Side-chain changes at the interface between a nanobody and a viral ankyrin repeat protein

The target was an ankyrin repeat protein from Faunusvirus sp., or possibly one domain of it. The site combined a helical surface, rich in aromatic side chains, with the adjoining loops. The binder was a 125-residue nanobody, numbered sequentially along its chain and not by an antibody scheme. All structures and all effects of sequence changes described here were computed, not measured.

Target sequence: MNARVAAFAKLVCSHDEQGCLKYIDKYDDFYNAIHIDNDVNMLQLACAHILNRVAIALIDKKCDLAYQNKYGLTSIMYASWYGLTNVVSYIIDKSTDITIRTTQDGTSEIMML

Starting nanobody sequence: QVQLQESGGGLVQAGGSLRLSCAASGRTSSLAAMGWFRQAPGKEREFVATIILRFGLTYYTDSVKGRFTISRDNAKNTVYLQMNSLKPDDTAVYYCAAHEKLEPIDSPDQDGIYWGQGTQVTVSS

Predicted complex (target, then binder):
């Protein structure tokens, strides 16, 4: 994991929203990075830490909205579970190719939100 | 805060089937994942199956794939483990597990796991 990714993840985990936003503005080489410990991308990580503005900023920087981590979880699932309803709406608005995941009981990803 | 109650264990002959249930009570709306672990005498507690409750995503340890199915009934706050083609090596105390993080429960050492009391499954040859 490169030093940029590690530094940003530390800011996210400390809930330093302004620090995250400044970091996103300053550097542009980490948006598509994957955090190795739980296979989350930077958008999933921000959603899991309930950082609304950071998630929006990453979406604006074209972080991969369709990424499925090794558990099959997408960014919209993280945003939905952690209650980031404006981020859920923003992902839907920005995505033209949301992959709808059907569970074994037939429930779609969007219907679970 | 969250209490888990297992049921459905028992004695069954090899090749048979059992269905375990785990009912969650208390502050269940905070639960993101549930799962099953088992512990045979003289062994460490090991992962069997887990499910992400809201999204229905399931994961299994290799030795049970194709034989065991985890499922959920969110209206009843209950998960099930359907165990088919049982082998003597499946004999163990089976424990229900739950936690609030949006990730599978695939290790007994993860932080914040709520545990049930366990139910005995015995598979005779």
């Amino acid at each position: 994991m490169n030093a940029r990714v590690a530094a940003f993840a530390k800011l996210v985990c400390s809930h330093d929203e302004q620090g995250c936003l400044k970091y996103i503005d300053k550097y542009d080489d980490f948006y598509n990075a994957i955090h190795i410990d739980n296979d989350v991308n930077m958008l999933q990580l921000a959603c899991a830490h309930i950082l609304n503005r950071v998630a929006i900023a990453l979406i604006d920087k074209k972080c991969d909205l369709a990424y499925q981590n090794k558990y099959g979880l997408t960014s919209i699932m993280y945003a939905s579970w952690y209650g980031l309803t404006n981020v859920v709406s923003y992902i839907i608005d920005k995505s033209t190719d949301i992959t709808i995941r059907t569970t074994q009981d037939g429930t779609s990803e969007i219907m679970m939100l | 805060q969250v209490q888990l109650q297992e049921s459905g264990g028992g004695l069954v002959q090899a090749g048979g089937s059992l269905r375990l249930s785990c009912a969650a009570s208390g502050r269940t709306s905070s639960l993101a994942a549930m799962g099953w672990f088992r512990q045979a005498p003289g062994k460490e507690r090991e992962f069997v199956a887990t499910i992400i409750l809201r999204f229905g995503l399931t994961y299994y340890t290799d030795s049970v794939k194709g034989r065991f199915t985890i499922s959920r009934d969110n209206a009843k706050n209950t998960v099930y483990l359907q165990m088919n083609s049982l082998k003597p090596d499946d004999t163990a105390v089976y424990y229900c597990a739950a936690h609030e993080k949006l990730e599978p429960i695939d290790s007994p050492d993860q932080d914040g796991i709520y545990w049930g009391q366990g139910t005995q499954v015995t598979v005779s040859s």

Initially, the binder's A32 (CDR1) and R54 (CDR2) lay against target W81, while F55, L57 and Y59 (CDR2) covered target M77 and the Y71–L73 loop. In CDR3, L102 sat among target L73, Y78, W81 and Y82, and P104 met target Y71. Each candidate was made from, and compared with, the baseline, meaning the best design up to that point. All edits were to the binder.

(1) With S29->M in CDR1 and R54->L in CDR2, the candidate was predicted to bind worse, and no reliable complex emerged. S29 had only grazed target W81, whereas R54 had packed against it and hydrogen-bonded to target S80, including its backbone. Leucine cannot supply those bonds, a plausible cause, although the two edits were not separated.

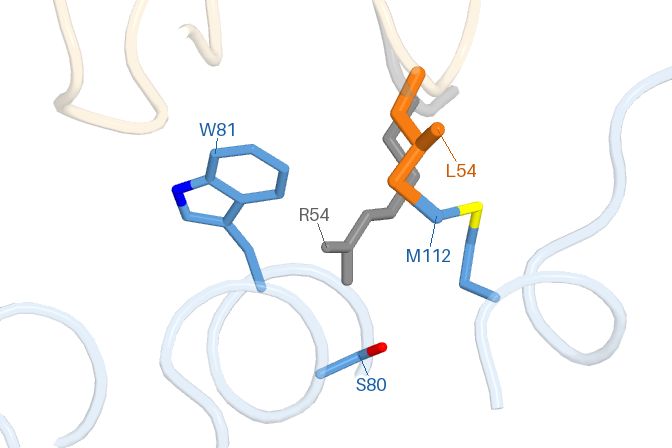
R54->L near target S80, W81 and M112, with the old side chain in gray, the new one in orange and target residues in blue. The close-ups each come from a single predicted structure, whose polar contacts are dashed; the text follows the consensus of the predictions, so the two can differ.

(2) L31->G in CDR1 gave a poorer predicted binder, whose position on the target was uncertain. L31 had made only marginal contact with target W81, so lost packing explains little. Glycine may instead have loosened the loop.

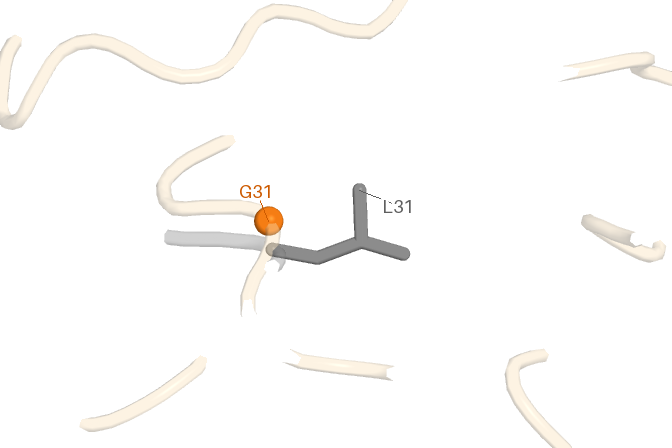
L31->G, with no target residue near enough to be drawn.

(3) G56->D in CDR2 left predicted binding about the same, and the edit was not kept. Glycine had no stable contact, and the aspartate just reached target D105. The binder shifted and R54 lost its bond to the backbone of target S80, apparently at little net cost.

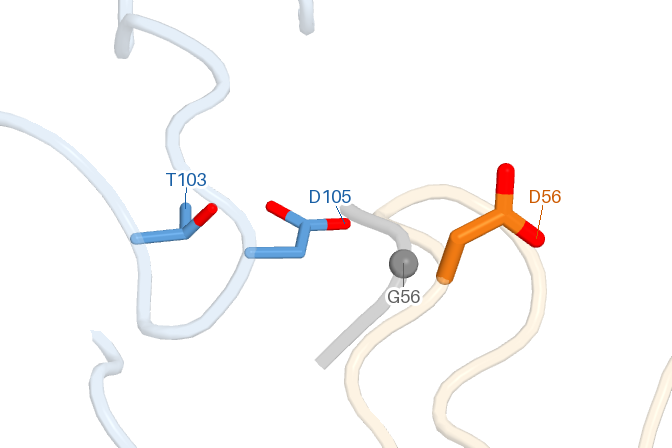
G56->D near target T103 and D105.

(4) The candidate carrying F55->P in CDR2 was predicted to bind more weakly and could not be docked with confidence. The phenylalanine had rested on target M77. Proline removes that broad nonpolar surface and constrains the backbone, and either change could have been responsible.

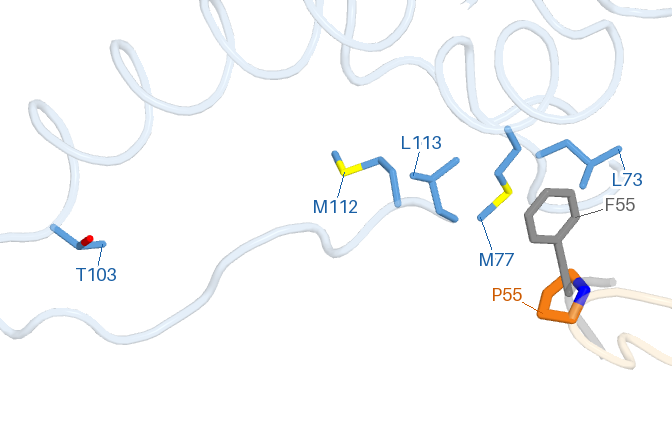
F55->P near target L73, M77 and M112.

(5) S29->N in CDR1 with L57->Q in CDR2 made no appreciable difference to predicted binding, and the baseline stood. Position 29 still brushed target W81. Glutamine gave up leucine's packing on target L73, but stayed against G72 and hydrogen-bonded to its backbone. The binder's T58 backbone gained a bond to target Q104, while R54 lost its bond to the target S80 backbone. Gains and losses may have balanced.

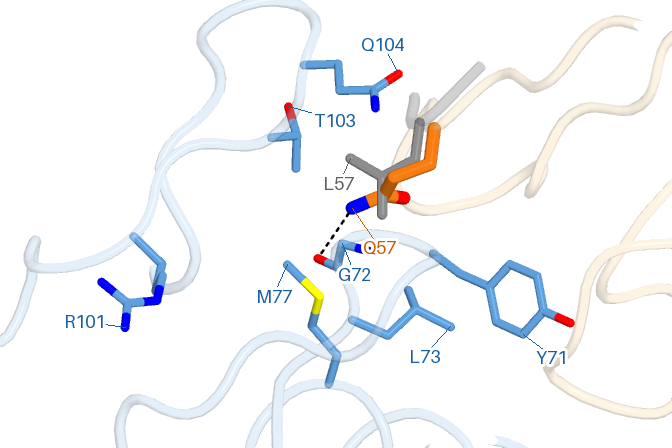
L57->Q near target G72, L73 and Q104.

(6) A32->E in CDR1 produced a much poorer predicted binder, with no dependable placement. Alanine had packed directly on target W81. A longer, charged side chain probably could not fit against that ring without crowding it or shedding water unfavorably.

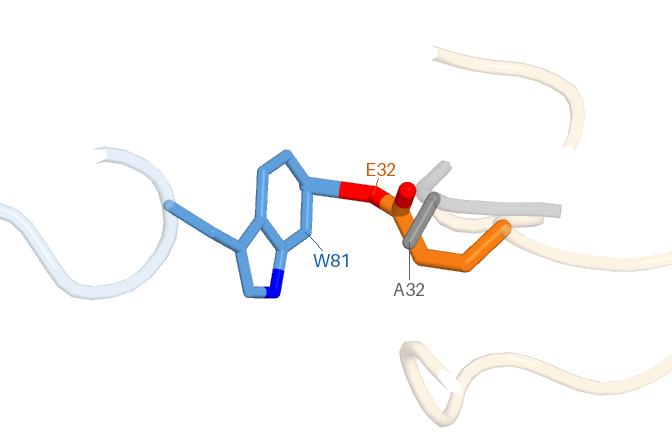
A32->E beside target W81.

(7) Combining S30->R in CDR1 with I52->F in CDR2 gave a candidate that was predicted to bind better, and it became the baseline. Position 30 remained at the fringe of target W81. Isoleucine had made no lasting contact, but phenylalanine reached target Y71 and L73, which suggests that the ring filled a nonpolar gap, though it was not tested alone. The binder's L57 also gained packing on target M77 and its E100 backbone bonded to target W81, while R54 lost its bond to the target S80 backbone.

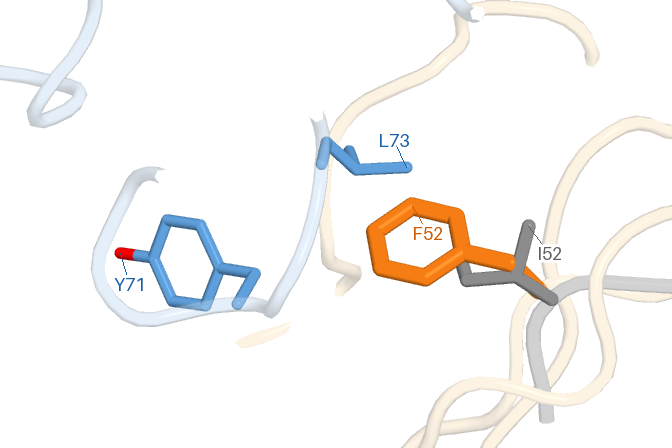
I52->F beside target Y71 and L73.

(8) The CDR3 edits K101->D and E103->M yielded a far better predicted binder, and both were carried forward. Lysine had scarcely met target Y82, whereas aspartate hydrogen-bonded to it. Glutamate had lacked a steady partner, whereas methionine packed against target N38, V40, A48 and Y78, a largely nonpolar patch suited to a flexible, uncharged chain. The binder's I105 replaced P104 against target Y71, and its F55 and Y59 gained contact with target L73 and K70, respectively. Either edit, or both, could have driven the gain.

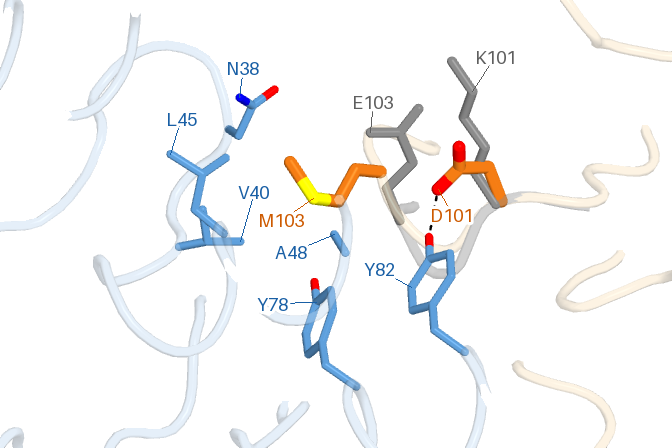
E103->M and K101->D among target N38, V40, A48, Y78 and Y82.

(9) With D101->R and I105->L in CDR3, the candidate was predicted to bind far worse. Arginine lost the hydrogen bond to target Y82, and leucine lost isoleucine's packing on target Y71, where the binder's P104 returned. The binder's F55, L57 and Y59 also lost contact with target L73, M77 and K70, respectively, so the disturbance seemed to spread into CDR2.

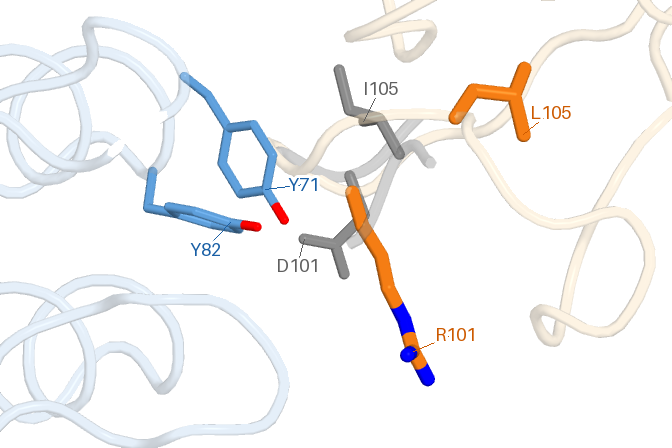
D101->R and I105->L near target Y82 and Y71.

(10) L57->Y in CDR2 was predicted to make the nanobody bind much more weakly. Tyrosine retained leucine's contacts with target G72, L73 and M77, losing only that with T103. So small a change hardly accounts for the outcome, though the bulkier ring may have fitted poorly.

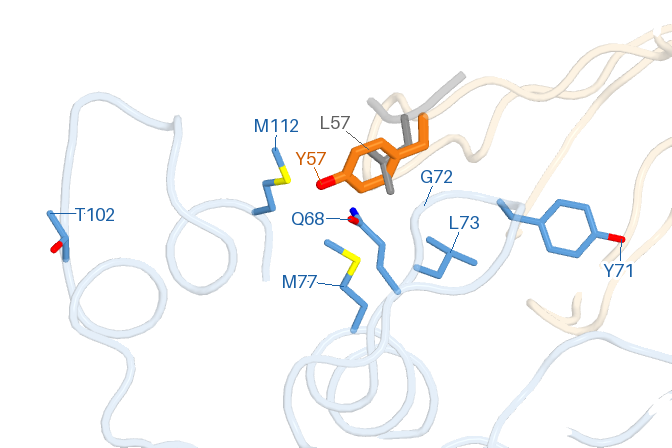
L57->Y near target G72, L73 and M77.

(11) T58->H together with Y59->E in CDR2 made a far poorer predicted binder, for which no convincing arrangement was found. T58 had hydrogen-bonded to target Q104, and Y59 had packed on target K70 and Y71. Glutamate might in principle pair with that lysine, but it offers no ring to stack against tyrosine. The share of each edit remained unknown.

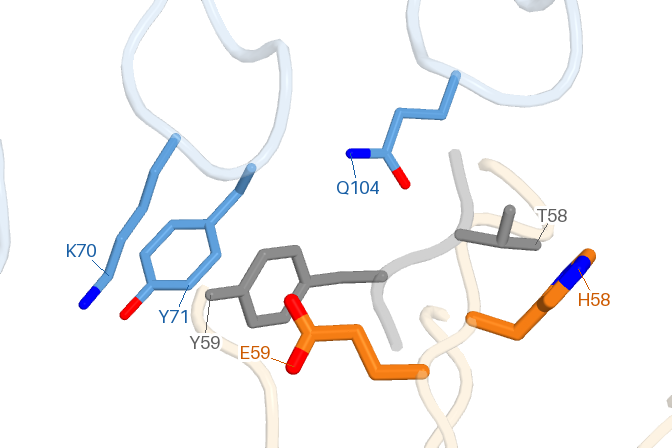
Y59->E and T58->H near target K70, Y71 and Q104.

(12) After P104->A in CDR3, the candidate was predicted to bind more tightly and was adopted as the baseline. Both residues only skimmed target N38 and Y71, so their contacts did not explain the gain. Removing proline's backbone constraint may have let neighboring residues settle more favorably.

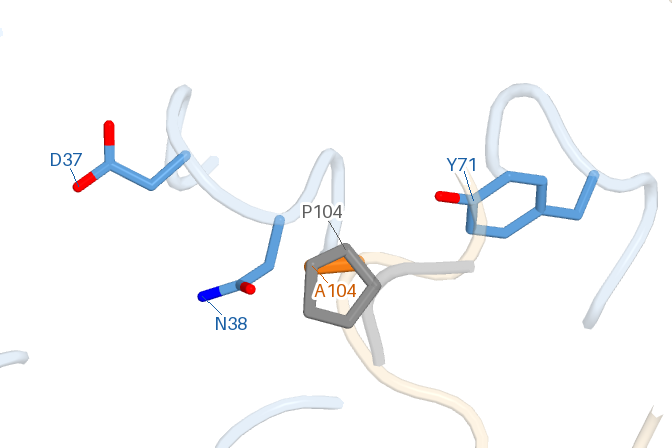
P104->A near target D37, N38 and Y71.

(13) The CDR3 pair E100->L and Q110->E was predicted to bind much worse, and its binding mode was unresolved. E100 had bonded to target W81 through its backbone, which leucine could also do, and Q110 had no regular contact. An effect on loop shape was possible, but the contacts offered no direct explanation.

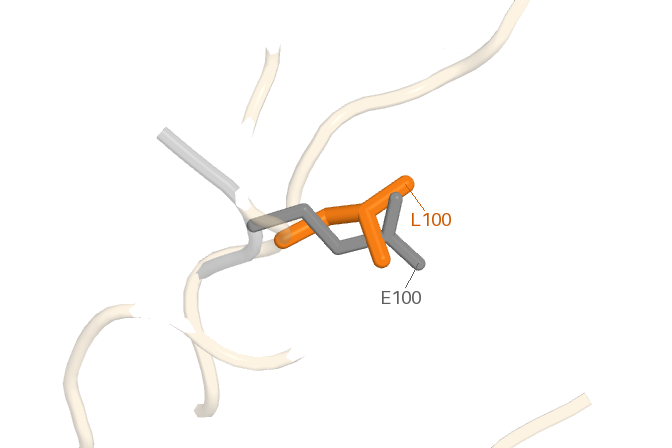
E100->L, with the variant laid onto the earlier design's pose and no target residue close enough to be drawn.

(14) R54->S in CDR2 with M103->Y in CDR3 gave a poorer predicted binder. Serine still touched target W81 but lacked the hydrogen bonds that arginine made to target S80 and its backbone in this baseline. Tyrosine kept target N38 and A48 but missed V40, perhaps being too rigid to follow the surface as methionine had. Either loss could have mattered.

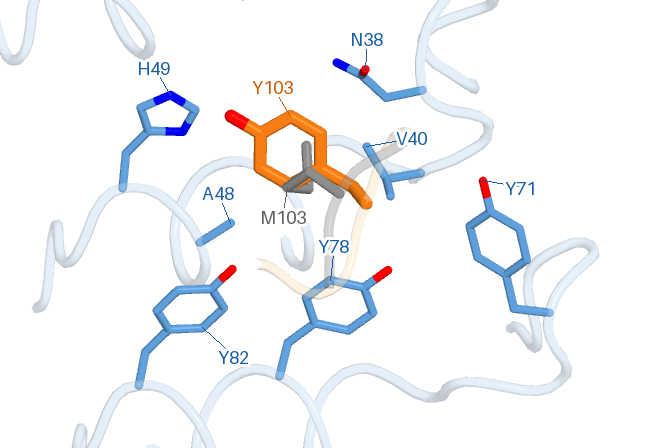
M103->Y near target N38, V40 and A48.

(15) The candidate with G56->K and Y59->V in CDR2 was predicted to bind more weakly. Lysine added only a glancing contact with target D105, and the short valine retained target Y71 but no longer reached K70. The binder's L57 also left target M77, and its D106 lost a backbone hydrogen bond to target Y71. Reduced coverage of this target loop was a possible cause.

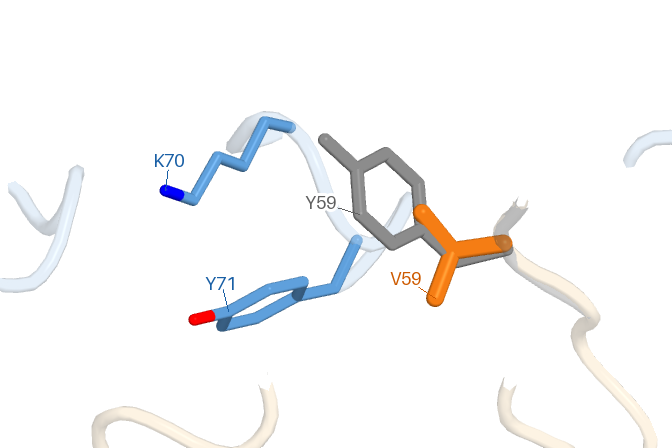
Y59->V beside target K70 and Y71.

(16) F52->N and Y59->W in CDR2 resulted in a much poorer predicted binder. Tryptophan preserved the packing on target K70 and Y71, but the small, polar asparagine lost target Y71 and hardly reached L73. Backbone bonds from the binder's E100 to target W81 and from its D106 to target Y71 also disappeared. This pointed to the missing phenylalanine, although tryptophan's bulk could have contributed.

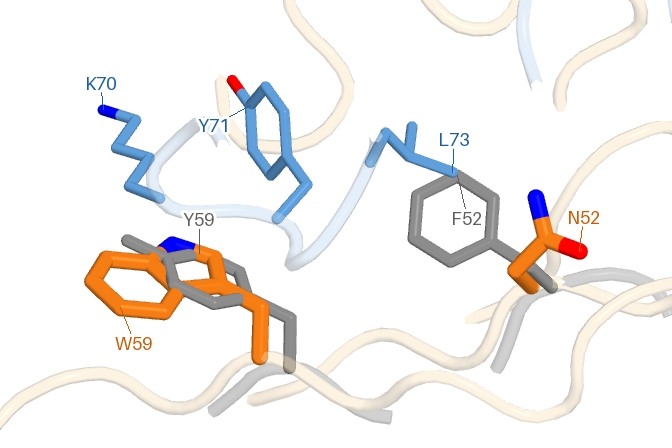
Y59->W and F52->N near target K70, Y71 and L73.

(17) With D101->I alone in CDR3, the nanobody was predicted to bind worse. In this baseline the aspartate made only slight contact with target Y82, as did the isoleucine. However, the binder's M103 traded target V40 for L45, and its D106 lost the backbone bond to target Y71. Aspartate may therefore have helped to set the shape of CDR3.

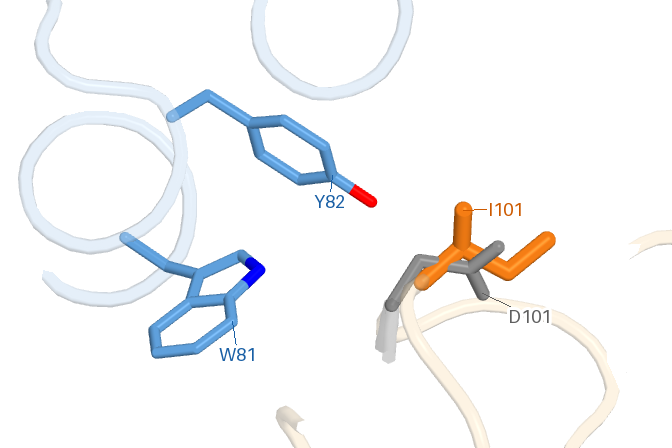
D101->I near target W81 and Y82.

(18) F55->L with L57->T in CDR2 was predicted to bind far more weakly. Leucine at 55 kept target M77 and M112 but exchanged L73 for T107. Threonine at 57 met target T103 instead of G72, L73 and M77. Both smaller side chains had thus left target L73, probably weakening the nonpolar center of the interface.

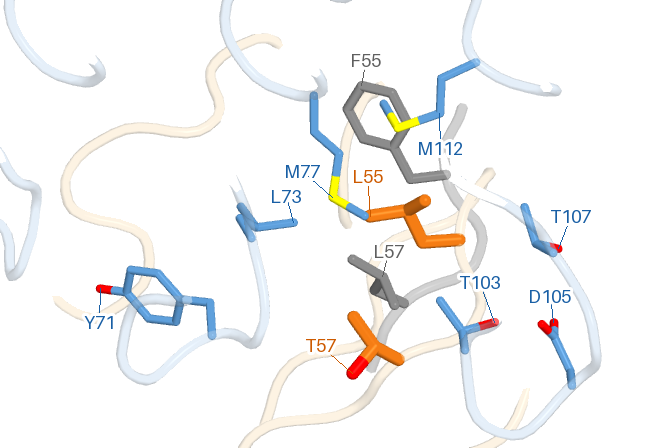
F55->L and L57->T near target L73, M77, T103, T107 and M112.

(19) D101->G with L102->W in CDR3 gave a far poorer predicted binder that adopted no trustworthy pose. D101 had lightly touched target Y82. L102 had nestled among target L73, Y78, W81 and Y82, with backbone hydrogen bonds to both tyrosines. Tryptophan was probably too large for this recess, and glycine may also have destabilized the loop.

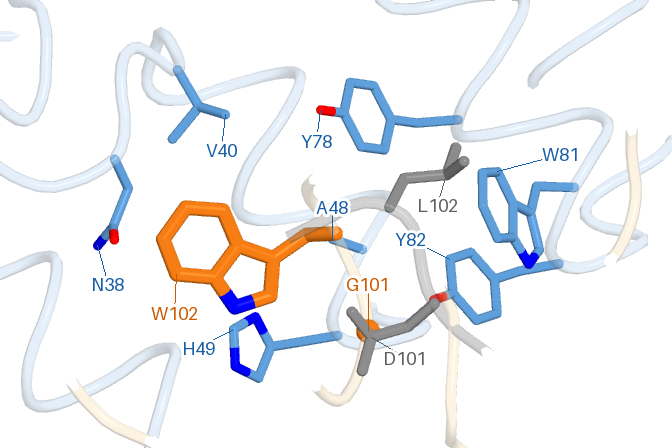
L102->W and D101->G near target Y78, W81 and Y82.

The best design overall was candidate 12, which carried S30->R, I52->F, K101->D, E103->M and P104->A. It was predicted to bind far better than the starting nanobody, with a confidently modelled interface.

Final nanobody sequence: QVQLQESGGGLVQAGGSLRLSCAASGRTSRLAAMGWFRQAPGKEREFVATIFLRFGLTYYTDSVKGRFTISRDNAKNTVYLQMNSLKPDDTAVYYCAAHEDLMAIDSPDQDGIYWGQGTQVTVSS

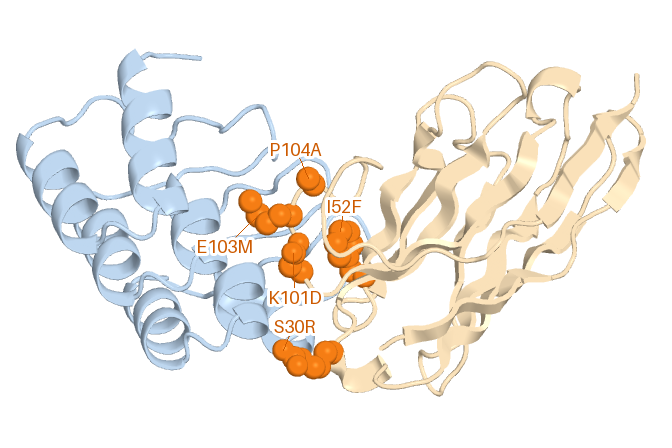
The whole final complex, with the target in pale blue, the binder in pale orange and side chains that differ from the start as orange spheres.

Taken together, the predictions favored close nonpolar packing across target L73, M77 and the aromatic group Y78, W81 and Y82. On the binder, this meant leucine at 102 in the recess, a small alanine at 32 against target W81, phenylalanines at 52 and 55, and a medium-sized side chain at 57, where leucine served and glutamine was tolerated in an early baseline. A flexible methionine at 103 extended the interface to target N38, V40 and A48. At the edges, the favored design set R54 against target S80 and W81 and gathered Y59, I105 and D106 around target Y71, with D106 also forming a salt bridge to target K70. Aspartate at 101 and alanine at 104 were preferred despite little direct contact.

Single edits argued against glycine at binder position 31, glutamate at 32, proline at 55, tyrosine at 57 and isoleucine at 101. Less certainly, because the edits came in pairs, the predictions also disfavored enlarging 102 or 103, removing the ring at 52 or 59, and replacing the arginine at 54.